The target is the molecular chaperone Hsp90 from Bacillota, possibly just one domain of it, and the binder is a 76-residue miniprotein.

Target sequence: MNKEILNEVVEFTHELLKTPTCCQELKDVANEWLNAIGSENEKVMTEKYVAELKEDIMPIENLIAFADSKAGQDYFGEKTAKDIVVHSKEIQAQGAQYCDCPACAIVEKILKKCGEIK

Starting binder: GLSKEEARREVMEMFRAIKEALIARGFKVDIEEHHDTYMSGFKLMKRYGIDVAEFMREYDRENPDMSEEIRRLRAQ

The structures here are modelled, and every verdict on binding is a prediction read from the modelled interface, not a measurement.

How would K to I at position 46 of the binder change the interaction with the target? It would weaken it, by prediction, so the starting design stays as the incumbent. Position 46 is on the binder's second helix, where the lysine side chain hydrogen-bonds to the backbone of the target's K54, E55 and I57 and rests against P59. Isoleucine keeps only faint contact with that stretch. The likely reason is polarity: a greasy side chain can't make the hydrogen bonds that lysine offers to exposed backbone. The binder's H35 and D36 also lose their packing on the target's T21 and C23.

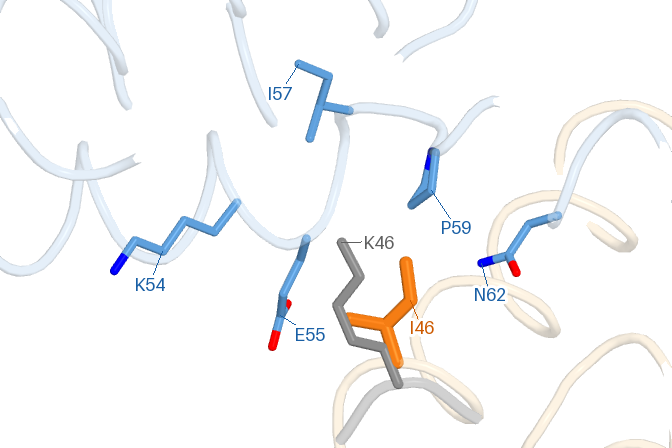
Binder edit K46I, with the old side chain in gray, the new one in orange and the target's K54, E55, I57, P59 and N62 in blue. Each close-up shows one of several predicted models, with close polar atoms joined by dashes; the text goes by what most predictions agree on, which may be fewer bonds.

Does a trio of edits, S to A at position 40, M to F at position 56 and S to H at position 67, undermine what the incumbent already does well against the target? No, it is predicted to keep pace, and the incumbent stays. Position 40 has no steady contact with the target before or after. On the third helix, M56 packs on the target's F66 and S69, and phenylalanine adds A71. On the fourth, S67 hydrogen-bonds to D74, and histidine keeps that bond while also packing on K70 and D74. Meanwhile K46 loses its packing on P59. The added contacts look helpful, yet the prediction barely moves, and the contacts don't say why.

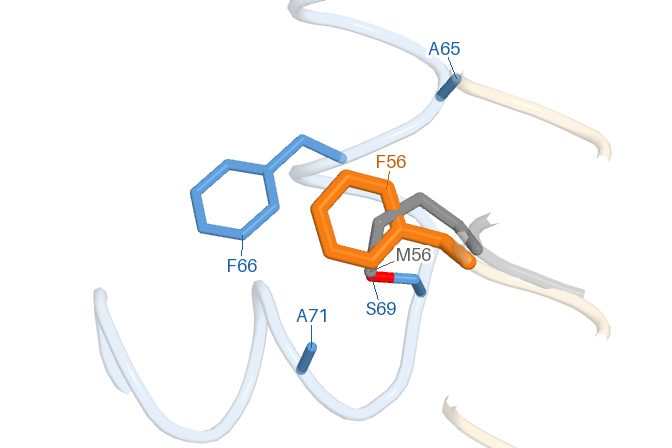
Binder edit M56F beside the target's A65, F66, S69 and A71.

If a variant with Y to W at position 38, R to D at position 47 and P to N at position 64 were made, would it lose grip on the target? Yes, its grip is expected to loosen badly, and the incumbent is kept. On the second helix, W38 still packs on the target's F66 and Y75, just as tyrosine did. N64, on the fourth helix, even gains a hydrogen bond to K70. The clear loss is at position 47, where arginine's salt bridge with the target's E55 disappears. Aspartate carries the same negative charge as E55, so repulsion is a reasonable suspicion, though three edits made together can't be told apart.

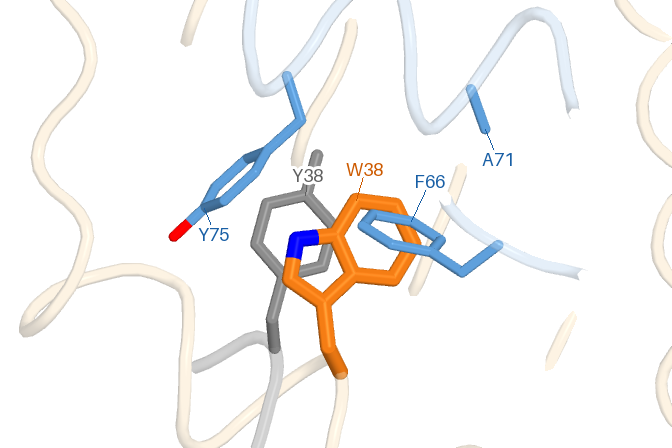
Binder edit Y38W beside the target's F66, A71 and Y75.

How would V to S at position 29, I to P at position 31 and Y to A at position 38 change the interaction with the target? Together they would strengthen it, the prediction says, and this variant becomes the incumbent. Position 29 is in a loop without steady contact, and position 31, at the start of the second helix, only grazes the target's Y75 either way. At position 38, alanine keeps the packing on Y75 but gives up F66. Two residues of the first helix then make up for it: F15 packs on F66 and I18 on Y75. Perhaps the smaller side chain leaves them room, but no single edit can claim the gain.

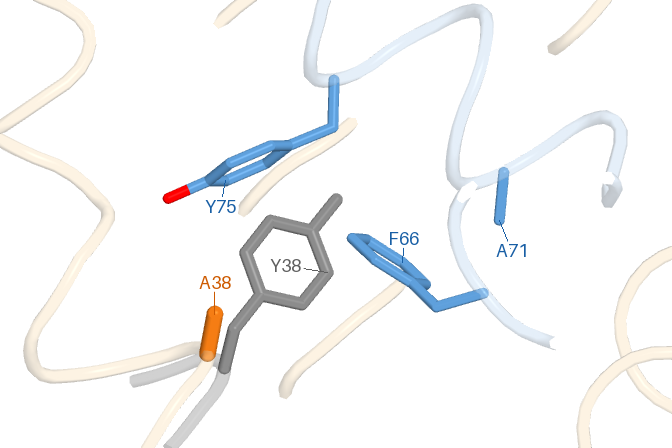
Binder edit Y38A beside the target's F66, A71 and Y75.

Does K to H at position 19 undermine what the incumbent already does well against the target? No, it is predicted to build on it, and the histidine is carried forward. This residue is on the first helix, facing the target's D74. Lysine holds that aspartate through a salt bridge. Histidine trades the salt bridge for a hydrogen bond to the same residue, and it also packs on D74 and A71. Since this edit stands alone, the predicted gain belongs to it. A plausible reading is that the aromatic ring offers a surface for packing while still satisfying the acid's need for a polar partner.

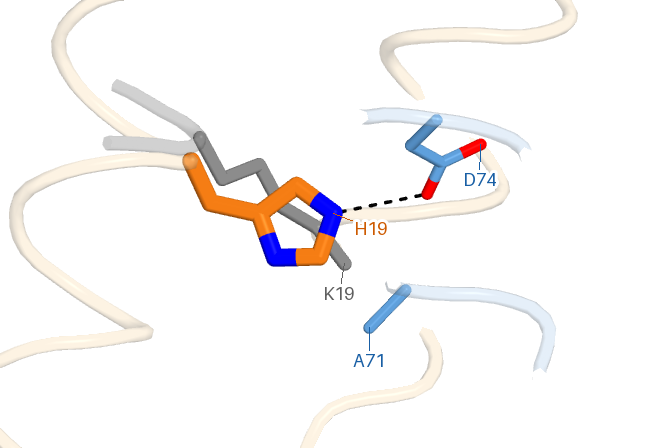
Binder edit K19H beside the target's A71 and D74.

If the variant with M to F at position 56 were made, this time as the only edit, would it lose grip on the target? No, its grip is predicted to stay about the same, so the incumbent keeps its methionine. The third-helix side chain again holds the target's F66 and S69 and again adds A71. Small gains show up elsewhere too, with H35 packing on T21, M39 on C23, and R74 hydrogen-bonding to the backbone of Q73. None of it shifts the prediction noticeably. Both side chains are large and nonpolar, which probably makes them near equivalents here.

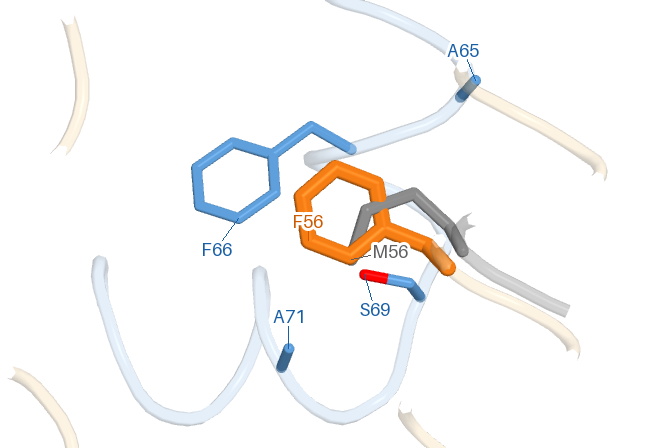
Binder edit M56F, made alone, beside the target's A65, F66, S69 and A71.

How would R to P at position 47 change the interaction with the target? It would weaken it severely, according to the model, and the incumbent stands. Here the second-helix arginine is replaced on its own, and its salt bridge with the target's E55 goes with it. Proline has no charge to offer an acid and makes no steady contact. The neighborhood suffers as well: K46 loses its hydrogen bonds to the backbone of E55 and I57, and A38 no longer packs on Y75. A new contact between the binder's E32 and the target's P20 doesn't make up for this.

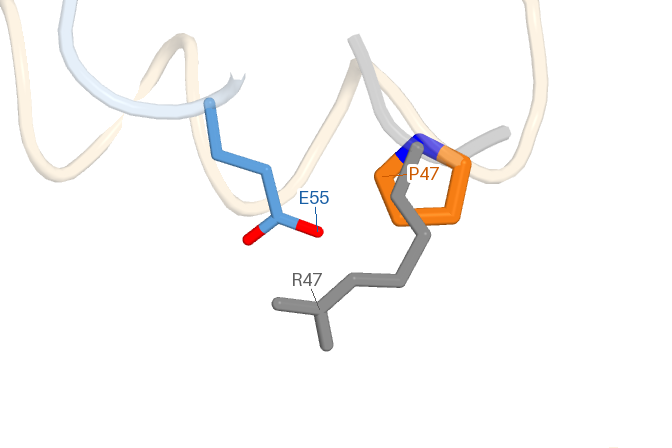
Binder edit R47P beside the target's E55.

Does V to R at position 52 undermine what the incumbent already does well against the target? Yes, and the predicted damage is large, so the edit is dropped. V52 is on the third helix, where it packs on the target's N62. With arginine there, the model no longer settles on a trustworthy way for the two proteins to fit together, so there are no reliable new contacts to read. The inference has to rest on the side chain itself: arginine is much longer than valine and charged, and this spot seems to have no good place for it.

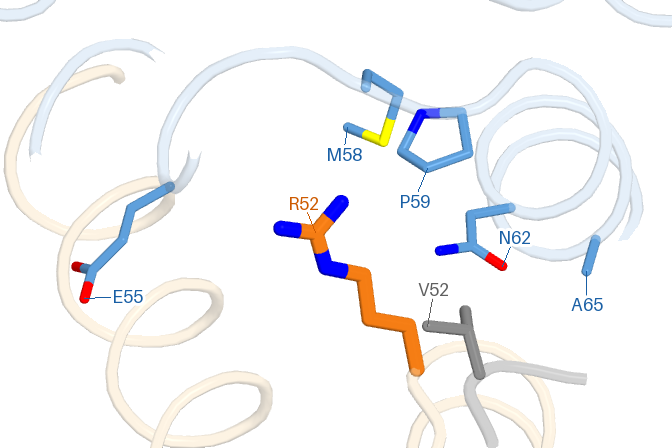
Binder edit V52R beside the target's E55, M58, P59, N62 and A65.

If a variant with L to V at position 22, K to G at position 43 and R to P at position 47 were made, would it lose grip on the target? Yes, its grip is predicted to loosen greatly, and the incumbent holds its place. V22, on the first helix, packs on the target's Y75, which leucine only brushed. On the second helix, K43 had salt bridges with E25, E52 and D56, and glycine has no side chain to replace them. R47's link to E55 is lost too, and the whole binder shifts in its modelled position. Because R47P alone is already expected to do this much harm, the step says little about the other two edits.

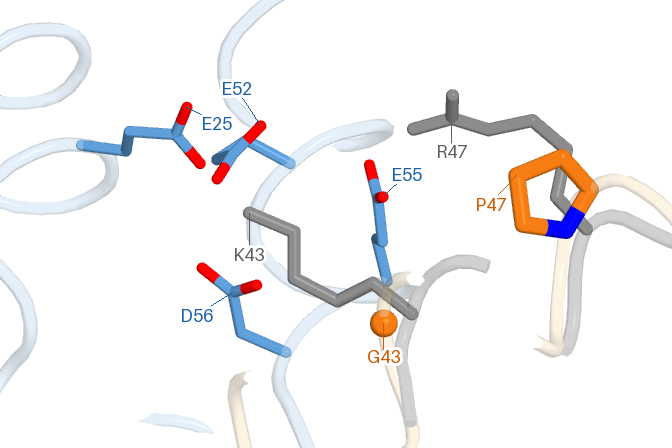
Binder edits K43G and R47P beside the target's E25, E52, E55 and D56.

How would D to A at position 30, H to L at position 35 and K to I at position 43 change the interaction with the target? They likely wouldn't change it much, and the incumbent remains. Position 30 is in a loop away from steady contact. L35 loses histidine's hydrogen bond to the backbone of the target's T21 but packs on T21 and C23. I43 gives up all three salt bridges and keeps only its packing on E55. In exchange, D36 hydrogen-bonds to the backbone of Q24 and R47 packs on E55. Those gains may offset the losses, which would make K43's charge less vital than its many partners suggest.

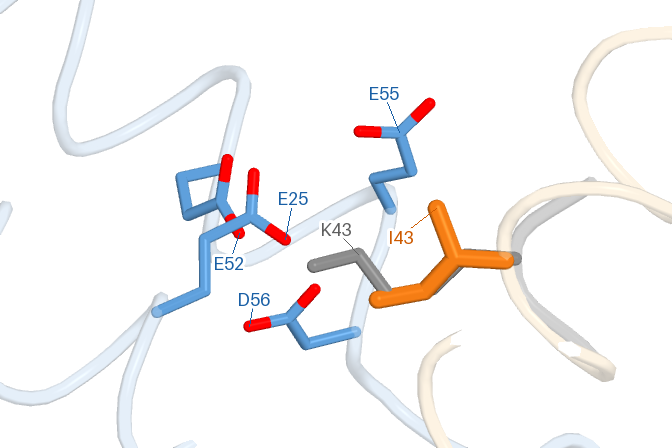
Binder edit K43I beside the target's E25, E52, E55 and D56.

Does the set of A to G at position 53, M to R at position 66 and I to P at position 70 undermine what the incumbent already does well against the target? Yes, it is predicted to undermine it, and the incumbent is unchanged. Oddly, the edited residues hardly alter their own contacts. G53, on the third helix, still grazes the target's A65, while on the fourth, R66 still grazes D74 and P70 still packs on it. The losses are nearby: R74 drops its hydrogen bond to the backbone of D74, and H19 stops packing on A71. Those may account for the weaker prediction, but which edit causes them is unclear.

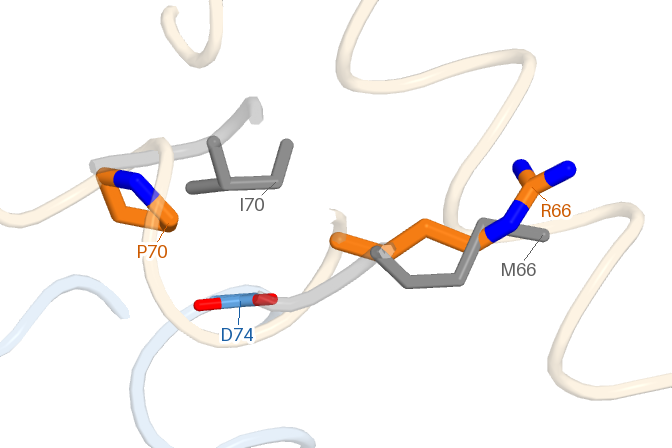
Binder edits I70P and M66R beside the target's D74.

If a variant with L to G at position 22, R to L at position 47 and R to Y at position 74 were made, would it lose grip on the target? Yes, its grip is predicted to loosen drastically, and the incumbent stays put. The model finds no dependable placement for this variant, so its new contacts can't be described. What the edits remove is known: L22's light touch on the target's D74 and Y75, R47's salt bridge with E55, and R74's packing and backbone hydrogen bond at D74. Leucine cannot pair with an acid, so the loss at position 47 is a strong suspect, though not an isolated one.

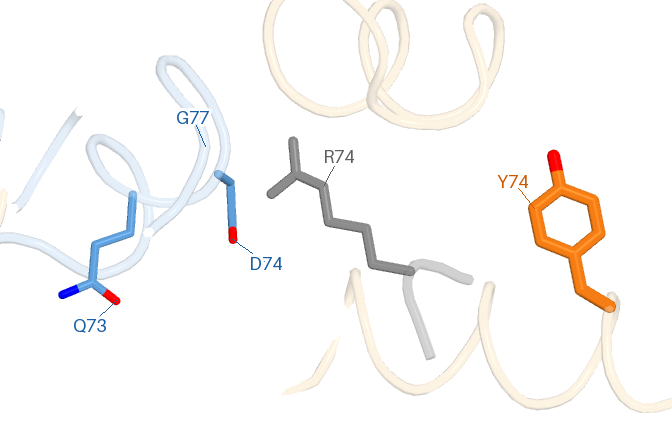
Binder edit R74Y, laid onto the earlier design's pose, beside the target's Q73, D74 and G77.

How would M to L at position 14, H to Q at position 35 and S to H at position 67 change the interaction with the target? They would strengthen it, the model predicts, and all three are carried forward in a new incumbent. Position 14, on the first helix, has no steady contact. On the second, Q35 hydrogen-bonds to the backbone of the target's P20, where histidine had used T21, and it packs on T21 as well as C23. On the fourth, H67 keeps serine's hydrogen bond to D74 and packs on K70 and D74. The likely benefit is polar side chains that also bring contact surface, but the edits' shares can't be separated.

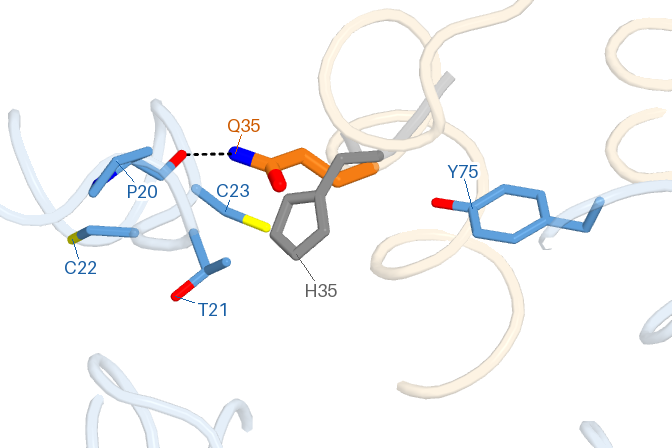
Binder edit H35Q beside the target's P20, T21, C22, C23 and Y75.

Does the combination of P to V at position 31, Q to L at position 35 and V to S at position 52 undermine what the incumbent already does well against the target? Yes, by prediction it does, and the incumbent is retained. V31 reproduces proline's contacts with the target's Y75 and F76, including the hydrogen bond made by the binder's own backbone. L35 still packs on T21 and C23 but, being nonpolar, loses the hydrogen bond to P20's backbone. S52 goes the other way, adding a hydrogen bond to N62. The lost bond at position 35 could be the cost, yet S52 may be at fault too.

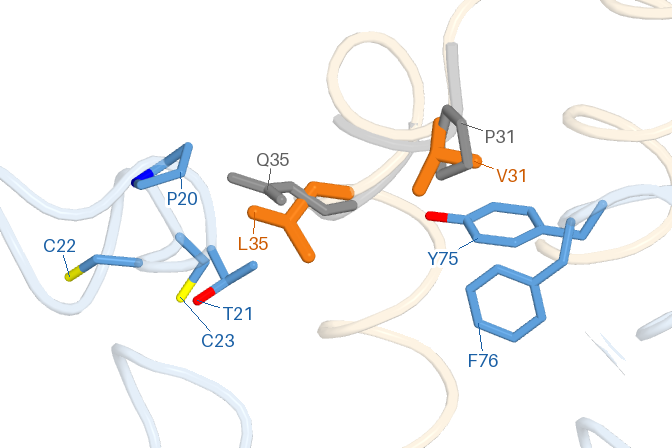
Binder edits Q35L and P31V beside the target's P20, T21, C22, C23, Y75 and F76.

If the variant with E to D at position 32 were made, would it lose grip on the target? No, its grip is predicted to stay about the same, and the incumbent keeps glutamate. This second-helix residue packs on the target's P20, in a loop. Aspartate has the same charge but is shorter, and it only skims that proline. P31 also loses its contacts with Y75, including the backbone hydrogen bond. That so little changes in the prediction suggests these contacts at the edge of the second helix contribute modestly.

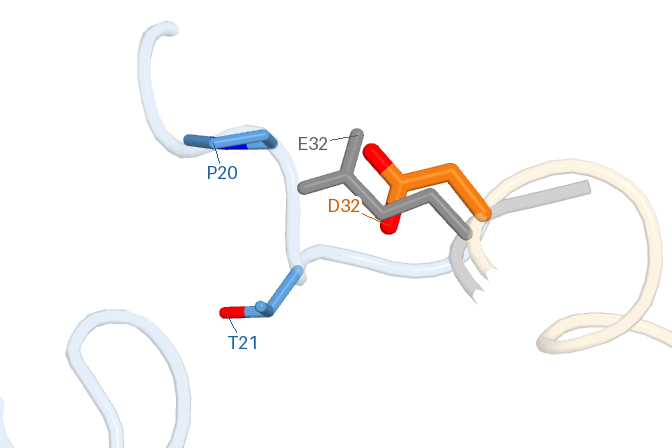
Binder edit E32D beside the target's P20 and T21.

How would D to V at position 36 change the interaction with the target? It would weaken it, on the model's account, so the aspartate stays. On the second helix, D36 hydrogen-bonds to the backbone of the target's Q24 and packs on the same residue. Valine makes no steady contact at all. The simplest explanation is lost polarity, since valine's side chain can't form a hydrogen bond. Other contacts rearrange around it: Q35 picks up a backbone hydrogen bond to Y75, while P31 lets go of Y75 and E32 of P20.

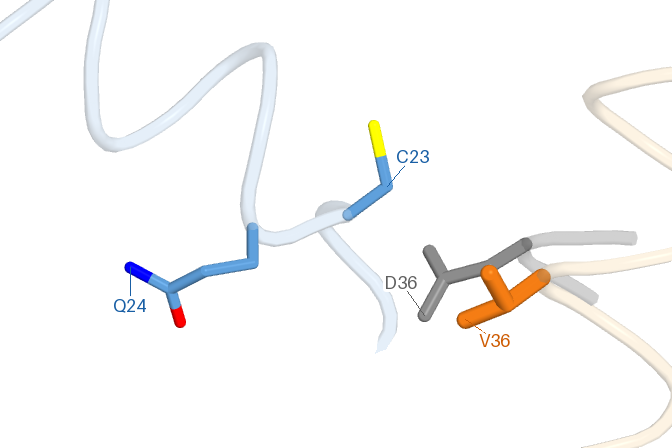
Binder edit D36V beside the target's C23 and Q24.

Does V to D at position 52 undermine what the incumbent already does well against the target? Yes, it is predicted to, and valine holds its position on the third helix. The contacts alone would suggest otherwise. Aspartate still packs on the target's N62 and adds a hydrogen bond to it, and R74 gains one to the backbone of Q73. So the contact picture looks richer while the prediction gets worse. One possible reason is that a charged group is costly at a spot that suits a small nonpolar one, but nothing in the contacts proves it.

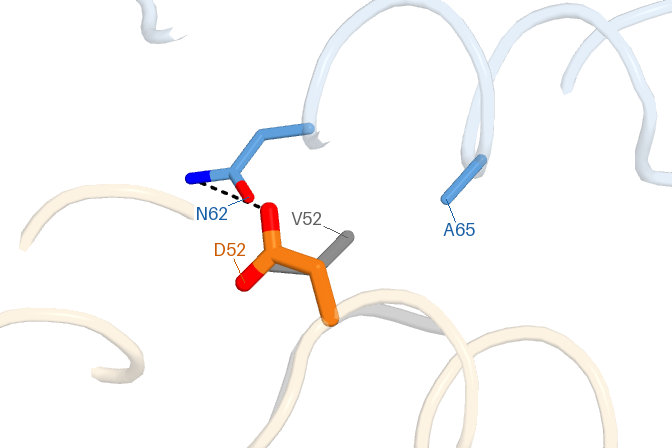
Binder edit V52D beside the target's N62 and A65.

If the variant with F to L at position 42 were made, would it lose grip on the target? Yes, its grip is predicted to loosen, and phenylalanine remains in the incumbent. F42, on the second helix, packs on the target's M58 and F66. Leucine touches both as well, but it is smaller and lacks the aromatic ring, so it probably fills the space less fully. Q35 also loses its hydrogen bond to the backbone of P20 and its packing on C23. Extra packing by K43 and K46 on D56, E55 and P59 doesn't appear to compensate.

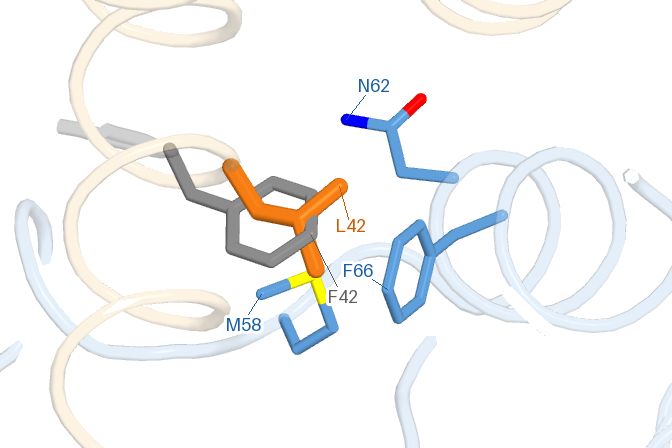
Binder edit F42L beside the target's M58, N62 and F66.

How would L to I at position 22 change the interaction with the target? It likely wouldn't change it, and the incumbent keeps its leucine. This first-helix residue only brushes the target's D74 and Y75. Isoleucine packs on Y75 more firmly, and H34 joins it there. Still, the two side chains are equally nonpolar and the same size, so a near tie is unsurprising.

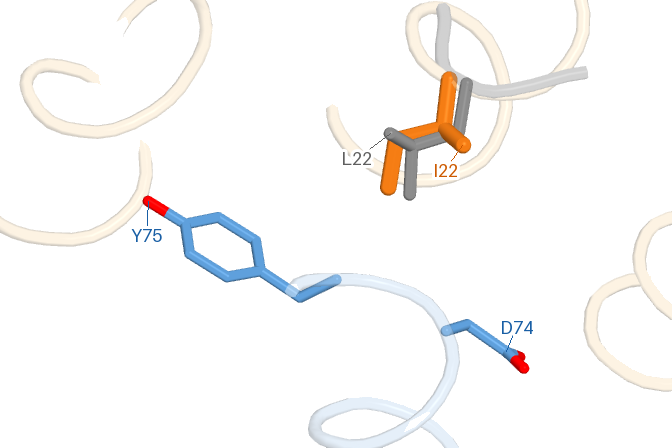
Binder edit L22I beside the target's D74 and Y75.

The best design overall is therefore the incumbent set by M14L, H35Q and S67H, built on the earlier K19H and the trio V29S, I31P and Y38A. It is predicted to bind far better than the starting design.

Final binder: GLSKEEARREVMELFRAIHEALIARGFKSDPEEHQDTAMSGFKLMKRYGIDVAEFMREYDRENPDMHEEIRRLRAQ

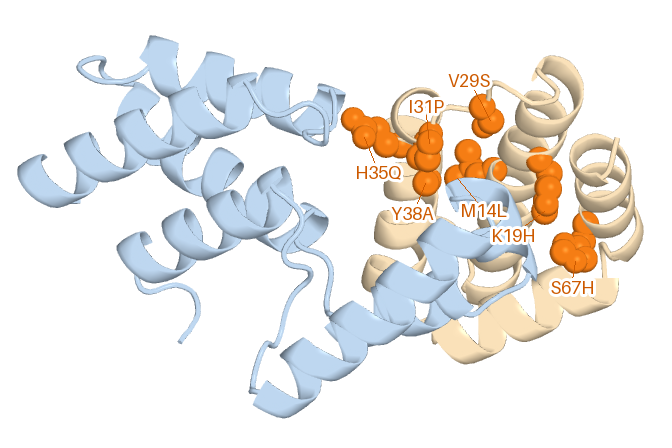
The whole final complex, with the target in pale blue, the binder in pale orange and the side chains that differ from the start shown as orange spheres.

What does this target want from a binder? The predictions favor a second helix that meets the target's acidic and backbone-exposing stretch with the right polar groups. Position 47 matters most clearly: it wants arginine for E55, and every replacement tried there, whether acidic, proline or nonpolar, comes with a severe predicted loss, once as a lone edit. Position 46 wants a lysine that can reach the backbone of K54, E55 and I57, and position 36 wants an aspartate for the backbone of Q24. Position 35 seems to do well with glutamine, though it was only tested alongside other edits. K43 has several acidic partners, yet isoleucine there, in a group of three, costs little by prediction.

The nonpolar side of the interface asks for fit. Position 42 favors phenylalanine against M58 and F66, and position 56 accepts methionine or phenylalanine. Position 52 favors valine beside N62: arginine and aspartate are both predicted to hurt, and serine appears only in a weaker combination. Alanine at position 38 belongs to a successful trio, perhaps because F15 and I18 can then reach F66 and Y75.

Around D74, the predictions favor side chains that combine a hydrogen bond with packing surface. Histidine at position 19 shows this on its own, while histidine at position 67 is promising but never isolated. The things to avoid are losing the positive charge at 47, putting charge at 52, and swapping polar side chains for greasy ones where they hold the target's backbone at 36 and 46. A longer list of contacts is no guarantee either, as aspartate at position 52 shows.